# Side-chain recognition in a nanobody designed against FeoC

The target is FeoC, a probable [Fe-S]-dependent transcriptional repressor from Gammaproteobacteria: MASLIQVRDLLALRGRMEAAQISQTLNTPQPMINAMLQQLESMGKAVRIQEEPDGCLSGSCKSCPEGKACLREWWALR

The starting binder is a nanobody (VHH): QVQLVESGGGLVQAGGSLRLSCAASGFTISGYLMAWFRRAPGKEREFVAAITASGGSTFYTDSVKGRFTISRDHAKNTVSLQMNSLRPEDTAVYYCAALRWDPDTDTPIEYWGQGTRVTVSA

Backbone model:
Amino acid sequence: MASLIQVRDLLALRGRMEAAQISQTLNTPQPMINAMLQQLESMGKAVRIQEEPDGCLSGSCKSCPEGKACLREWWALR
Amino acid sequence: QVQLVESGGGLVQAGGSLRLSCAASGFTISGYLMAWFRRAPGKEREFVAAITASGGSTFYTDSVKGRFTISRDHAKNTVSLQMNSLRPEDTAVYYCAALRWDPDTDTPIEYWGQGTRVTVSA
């Protein structure tokens, strides 16, 4: 089972990652990864970054379930 | 002496409810990510729910969303899991865990309880 240190170290090695990528890499369920990431954020050790997905730059994000809420969320060390 | 002690397990019929409690001694839970895990017979331990130290954000595995609620009481130094609409597949030993990382000493801290057994009959 992954620890807070393993999440921190993975982000240090890889730069930025989505929570799903961290979950797969550490073989840890994504809800637990999300809990650890939020804990690191509250400690000032991690930051979330929201960006439009590839393919949404042309304004064609209408295929997303909520349309204009089609943002990718990345995590990185602060 | 650091200790986590779970209680509230037992036998319940499907559709019923149980409330698990986890009492911490030897440390305060206020700085910890608190979580519940479970191990069903013949299966590996799986994540159930977590509550963060700051802000009290809650996280759940998909199979329990809408049925289970994690909460904590800083005054009693406890974390609880309210389990409603129980199903036979919720049968497992439930474990409380406390997780913390101290960046000044780079020391991982991970405490586990012994578990409390929950059996849900059809």

The site spans two mostly helical stretches of FeoC, M1 to R8 and P31 to K45. The nanobody's CDR1 and CDR2 loops meet the second stretch, while CDR3 and the aromatic framework residues reach both. Numbering is sequential along each chain and follows no antibody scheme. All structures and effects described here are computed predictions, untested by experiment.

1. L33Q, in CDR1, is predicted to bind much more weakly than the starting design. The leucine lies against A35, M36 and Q39 of FeoC, whereas the mutant cannot be placed reliably on the target. A polar amide is probably costly to bury on this largely nonpolar patch, and L33 stays.

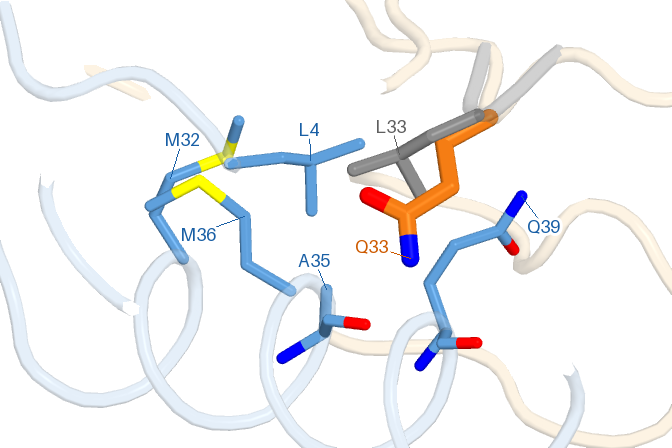
L33Q overlaid on the earlier pose, with the old side chain gray, the new one orange and target residues L4, M32, A35, M36 and Q39 blue. The close-ups each come from a single predicted structure, whose polar contacts are dashed; the description keeps to bonds found in a majority of the models.

2. A50K, in CDR2, is expected to hurt binding severely. The alanine only grazes target A35, and with lysine no dependable binding pose emerges. Sparse contact need not mean spare room: the space probably cannot hold a long, charged side chain. A50 is retained.

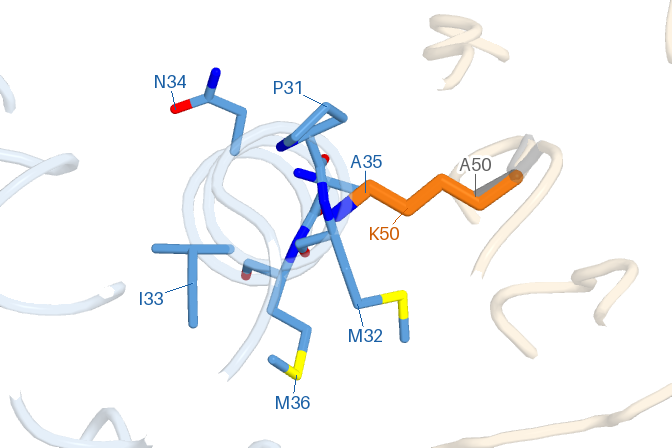
A50K overlaid on the earlier pose, beside target residues P31 to M36.

3. L99F, in CDR3, is predicted to leave binding about the same. The leucine brushes target M32, while the phenylalanine rests on target L4. The new packing brings no evident advantage, so the starting design remains the current lead.

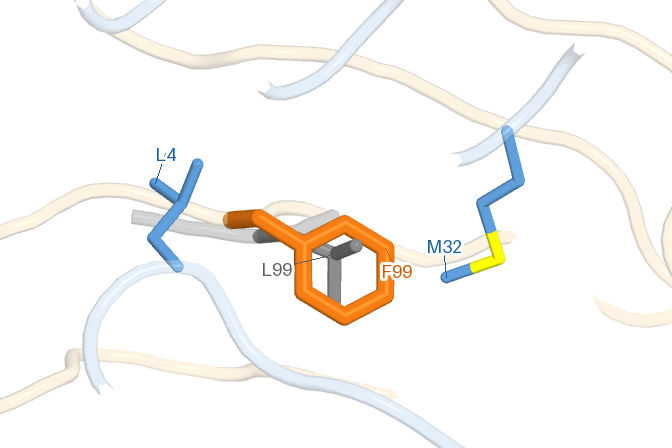
L99F with target L4 and M32.

4. R100G, also in CDR3, is predicted to bind better. Both residues make only marginal contact with target L4, so the contacts do not explain the gain. Removing a positive charge or letting the loop settle differently may contribute. This mutant becomes the current lead.

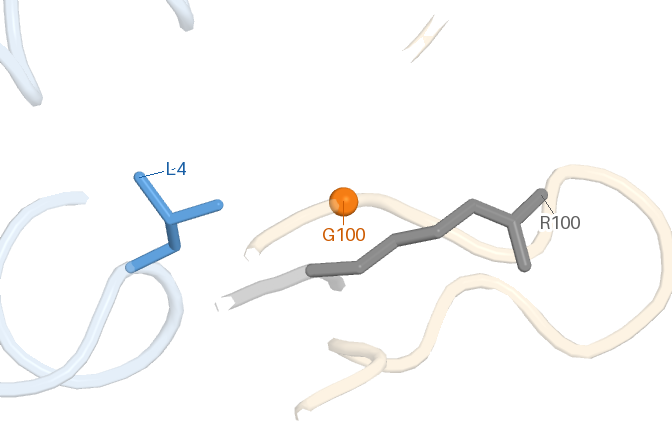
R100G near target L4.

5. G100M is predicted to bind about as well as the current lead. Methionine also just skims target L4, and binder W112 gains packing on target M1. Since a long neutral side chain is tolerated, the preceding gain may owe more to losing arginine than to glycine's flexibility. G100 stays.

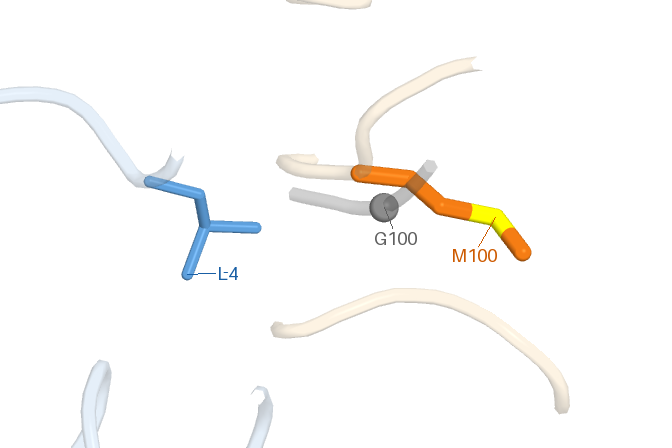
G100M near target L4.

6. F59V in CDR2, together with G100T, is predicted to diminish binding sharply. The phenylalanine covers target N34, A35 and Q38, but valine reaches only P31. T100 adds a hydrogen bond to target Q39, and binder P108 and W112 gain packing. However, binder A53 and S57 lose their hydrogen bonds to target Q39 and Q38, and W101 leaves target I5. Losing the ring plausibly unseats CDR2, although the two changes cannot be separated. Neither is kept.

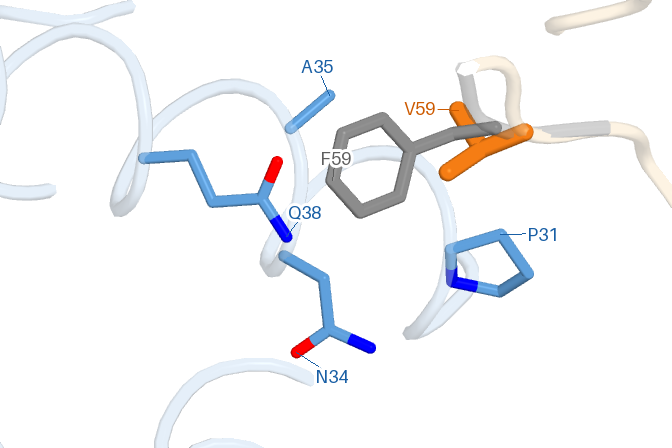
F59V with target P31, N34, A35 and Q38.

7. W101L, in CDR3, is predicted to bind more tightly. Tryptophan spreads across target L4, I5, R8, L40, M43 and K45, whereas leucine keeps just the nonpolar L4, I5 and M43. The smaller side chain may fit this hydrophobic patch with less strain, even though it touches less of the target. L101 joins G100 in the current lead.

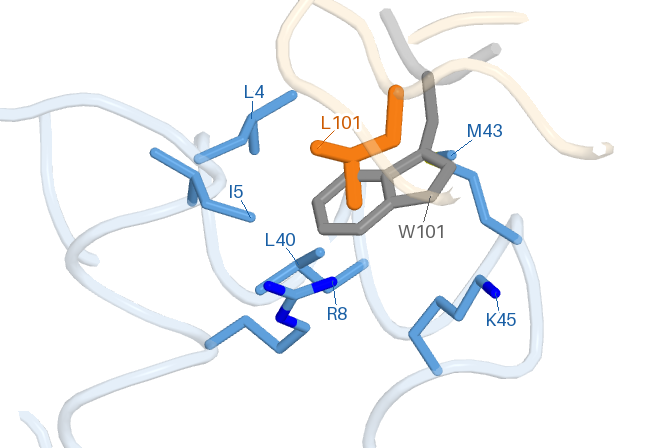
W101L among target L4, I5, R8, L40, M43 and K45.

8. A53L, in CDR2, is expected to make little difference. The backbone hydrogen bond to target Q39 persists, leucine adds packing on Q39 and S42, and binder R45 meets target M1. Nonpolar contact with two polar residues may be worth little, and the change is not adopted.

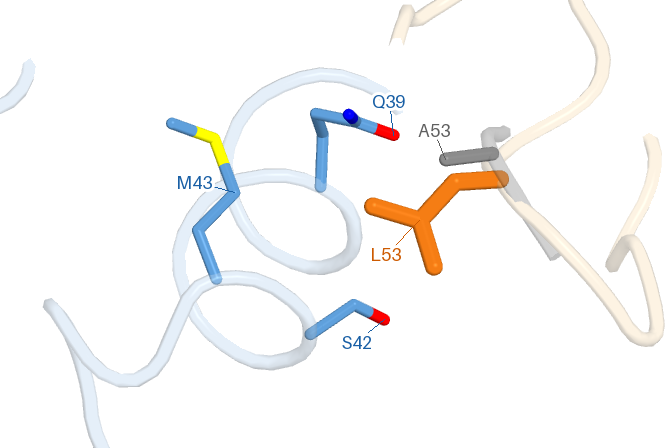
A53L with target Q39, S42 and M43.

9. S54R, next along CDR2, leaves predicted binding essentially level. Serine has no lasting contact with FeoC, while arginine reaches target S42. The cost of ordering a flexible side chain may cancel this peripheral contact, and S54 stays.

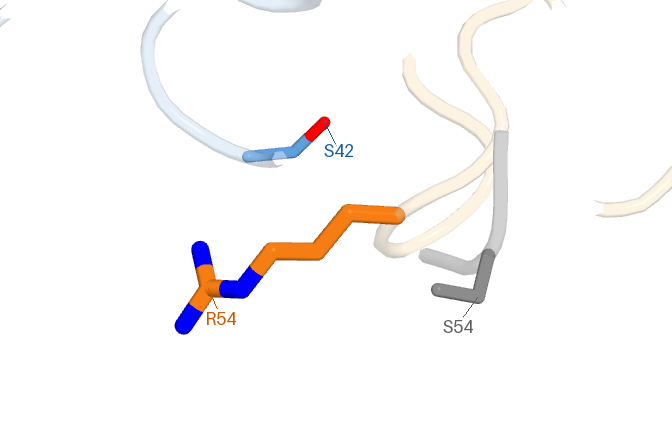
S54R near target S42.

10. S57N in CDR2 and L101K in CDR3 are together predicted to bind much like the current lead. Asparagine preserves the hydrogen bond to target Q38. Lysine still lies on target M43 but gives up L4 and I5. Binder D106 trades its salt bridge with target R8 for a backbone hydrogen bond to K45, a backbone bond to target Q39 passes from binder A53 to L33, and binder L99 gains packing on target M36. These gains and losses appear to balance, and neither change is kept.

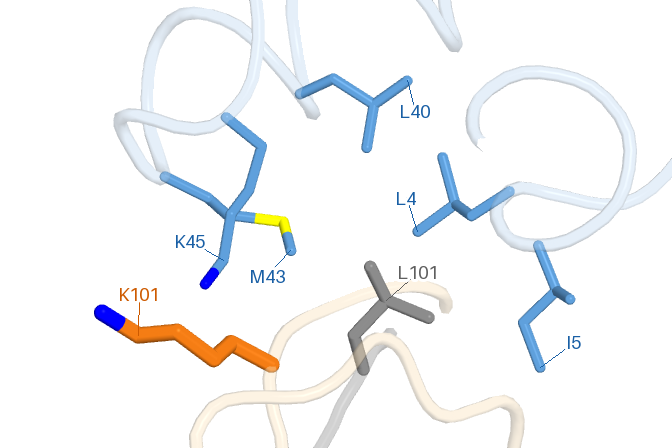
L101K with target L4, I5, L40, M43 and K45.

11. G31A, in CDR1, is expected neither to help nor to hurt. Both residues hydrogen-bond to target Q39 through the backbone, which an added methyl group apparently leaves undisturbed. G31 remains.

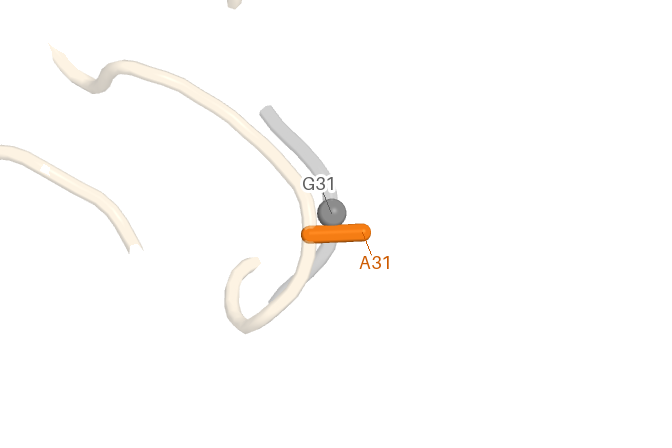
G31A, with no target residue near enough to be drawn.

12. F59W is predicted to bind worse. The larger ring keeps target N34 and A35 and reaches P31, but no longer lies against Q38. The valine mutant also exchanged Q38 for P31, which suggests that phenylalanine has the size and shape to sit well on this part of the helix. F59 stays.

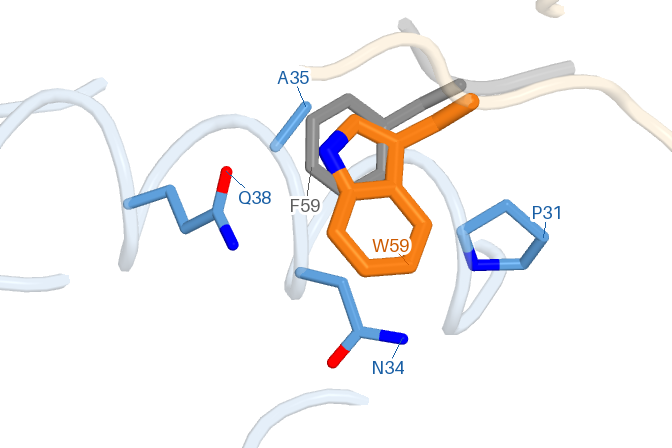
F59W with target P31, N34, A35 and Q38.

13. A53S in CDR2, combined with P108D in CDR3, is predicted to boost binding. Serine keeps the backbone hydrogen bond to target Q39 and adds one from its side chain. Proline simply rests on target I5; aspartate retains that contact and hydrogen-bonds to target S3 and the backbone of L4 and I5. Those two residues begin a helix, where free backbone NH groups and the helix dipole suit a carboxylate. The new bonds seem to outweigh the loss of binder G31's bond to target Q39 and of a salt bridge between binder D106 and target K45. Neither change can be credited alone, and both enter the current lead.

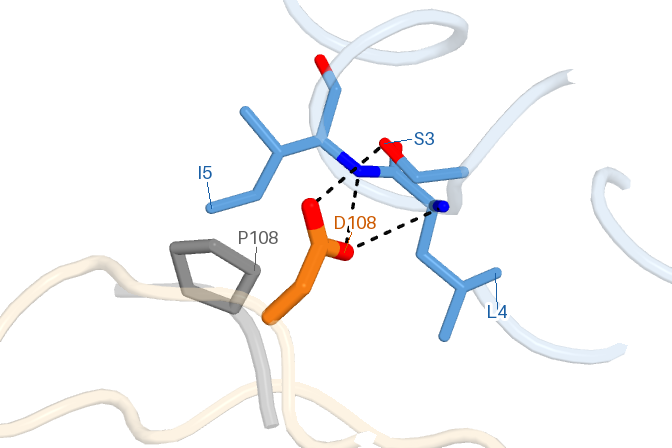
P108D with target S3, L4 and I5.

14. S53D is predicted to have little effect on binding. Aspartate keeps both kinds of hydrogen bond to target Q39, packs against it and adds a bond to S42. The cost of stripping water from a charged group may offset the additions, and S53 is retained.

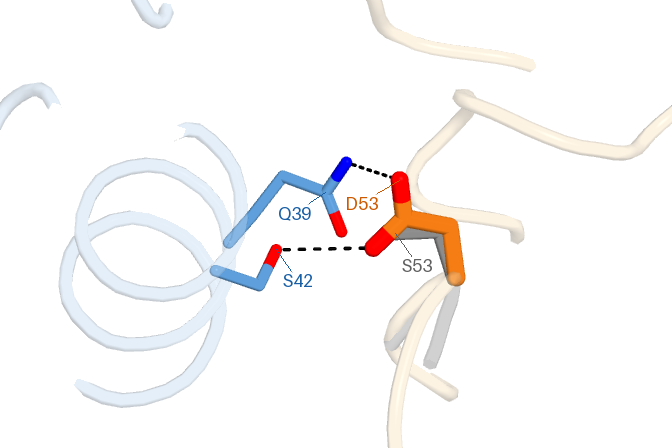
S53D with target Q39 and S42.

15. L33I in CDR1, with D106P in CDR3, is predicted to bind more weakly. Isoleucine holds on to target M36 and Q39 but loses A35. Proline forfeits the salt bridge to target R8 and only grazes I5 and R8. New packing of binder T52 on target A35 and of binder F59 on target P31 apparently does not compensate. Either change could be responsible, particularly as mutant 10 lost the same salt bridge without a net penalty. Both are dropped.

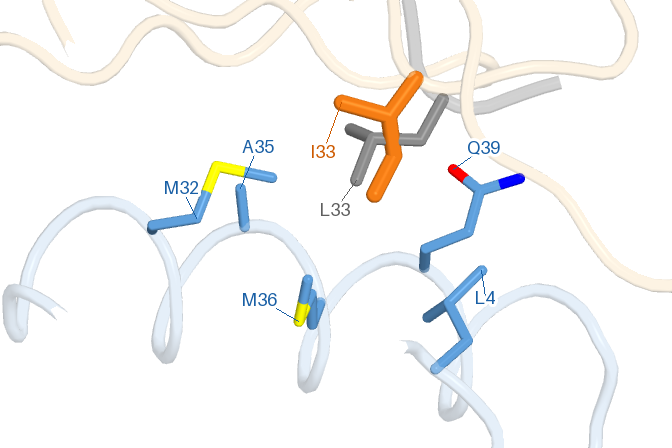
L33I with target L4, M32, A35, M36 and Q39.

16. Y32Q, in CDR1, is expected to leave binding much as it is. Tyrosine and glutamine each make only glancing contact with target Q39, so the ring seems to contribute little to the interface. Y32 stays.

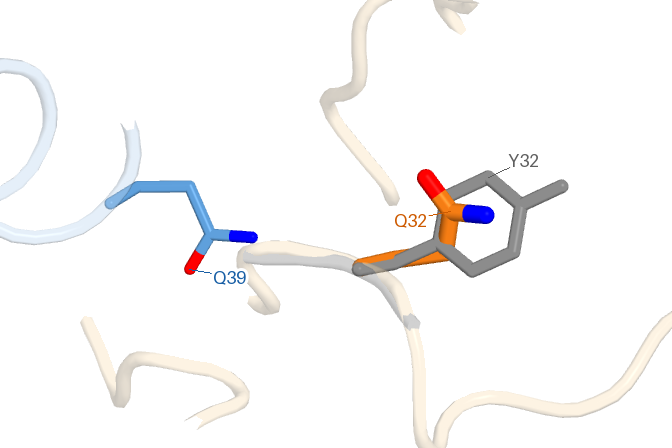
Y32Q near target Q39.

17. Y32F is predicted to bind about as tightly as the current lead. Contact with target Q39 remains marginal, suggesting that the hydroxyl is dispensable too. The change is not adopted.

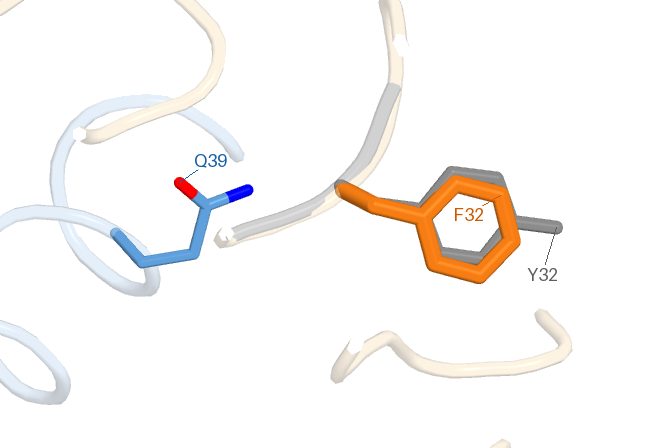
Y32F near target Q39.

The best design overall is mutant 13, which carries A53S, R100G, W101L and P108D. It is predicted to bind far better than the starting nanobody, and its interface is modelled with confidence.

Its sequence is: QVQLVESGGGLVQAGGSLRLSCAASGFTISGYLMAWFRRAPGKEREFVAAITSSGGSTFYTDSVKGRFTISRDHAKNTVSLQMNSLRPEDTAVYYCAALGLDPDTDTDIEYWGQGTRVTVSA

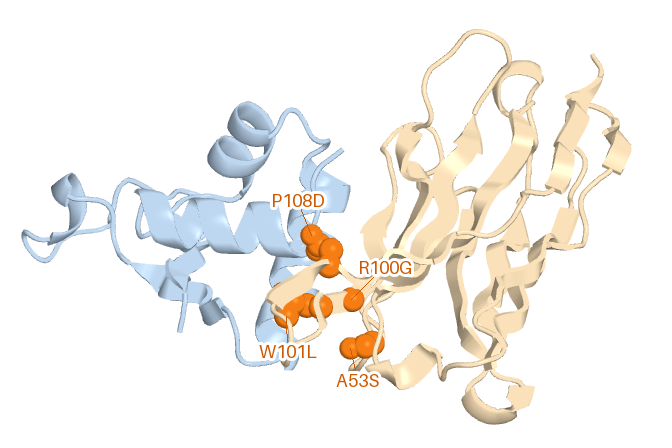
The final complex, with FeoC pale blue, the nanobody pale orange and the side chains changed by A53S, R100G, W101L and P108D as orange spheres.

Along the FeoC helix that starts at P31, the predictions favor closely fitted nonpolar side chains: binder L33 on target A35, M36 and Q39, and binder F59 on target N34, A35 and Q38. Framework F37 and F47, which were never varied, cover target M1, P31 and M32. Small polar CDR2 residues complete this face, with T52 and S57 at target Q38 and S53 at target Q39.

In CDR3, the predictions favor leucine over tryptophan at 101, against target I5 and M43, and a neutral residue such as glycine or methionine over arginine at 100. The preferred design also offers two carboxylates to the target's first helix: D106 pairs with R8, and D108, favored in combination with S53, caps the helix's start.

The changes to avoid are a polar residue such as glutamine at binder position 33, a long charged one at 50 and a larger ring at 59. Valine at 59, isoleucine at 33 and proline at 106 are also suspect, though each appears only alongside another change. Binder positions 31, 32, 53, 54 and 99 tolerate the substitutions tried, but extra packing at 53, 54 or 99 does not by itself improve predicted binding.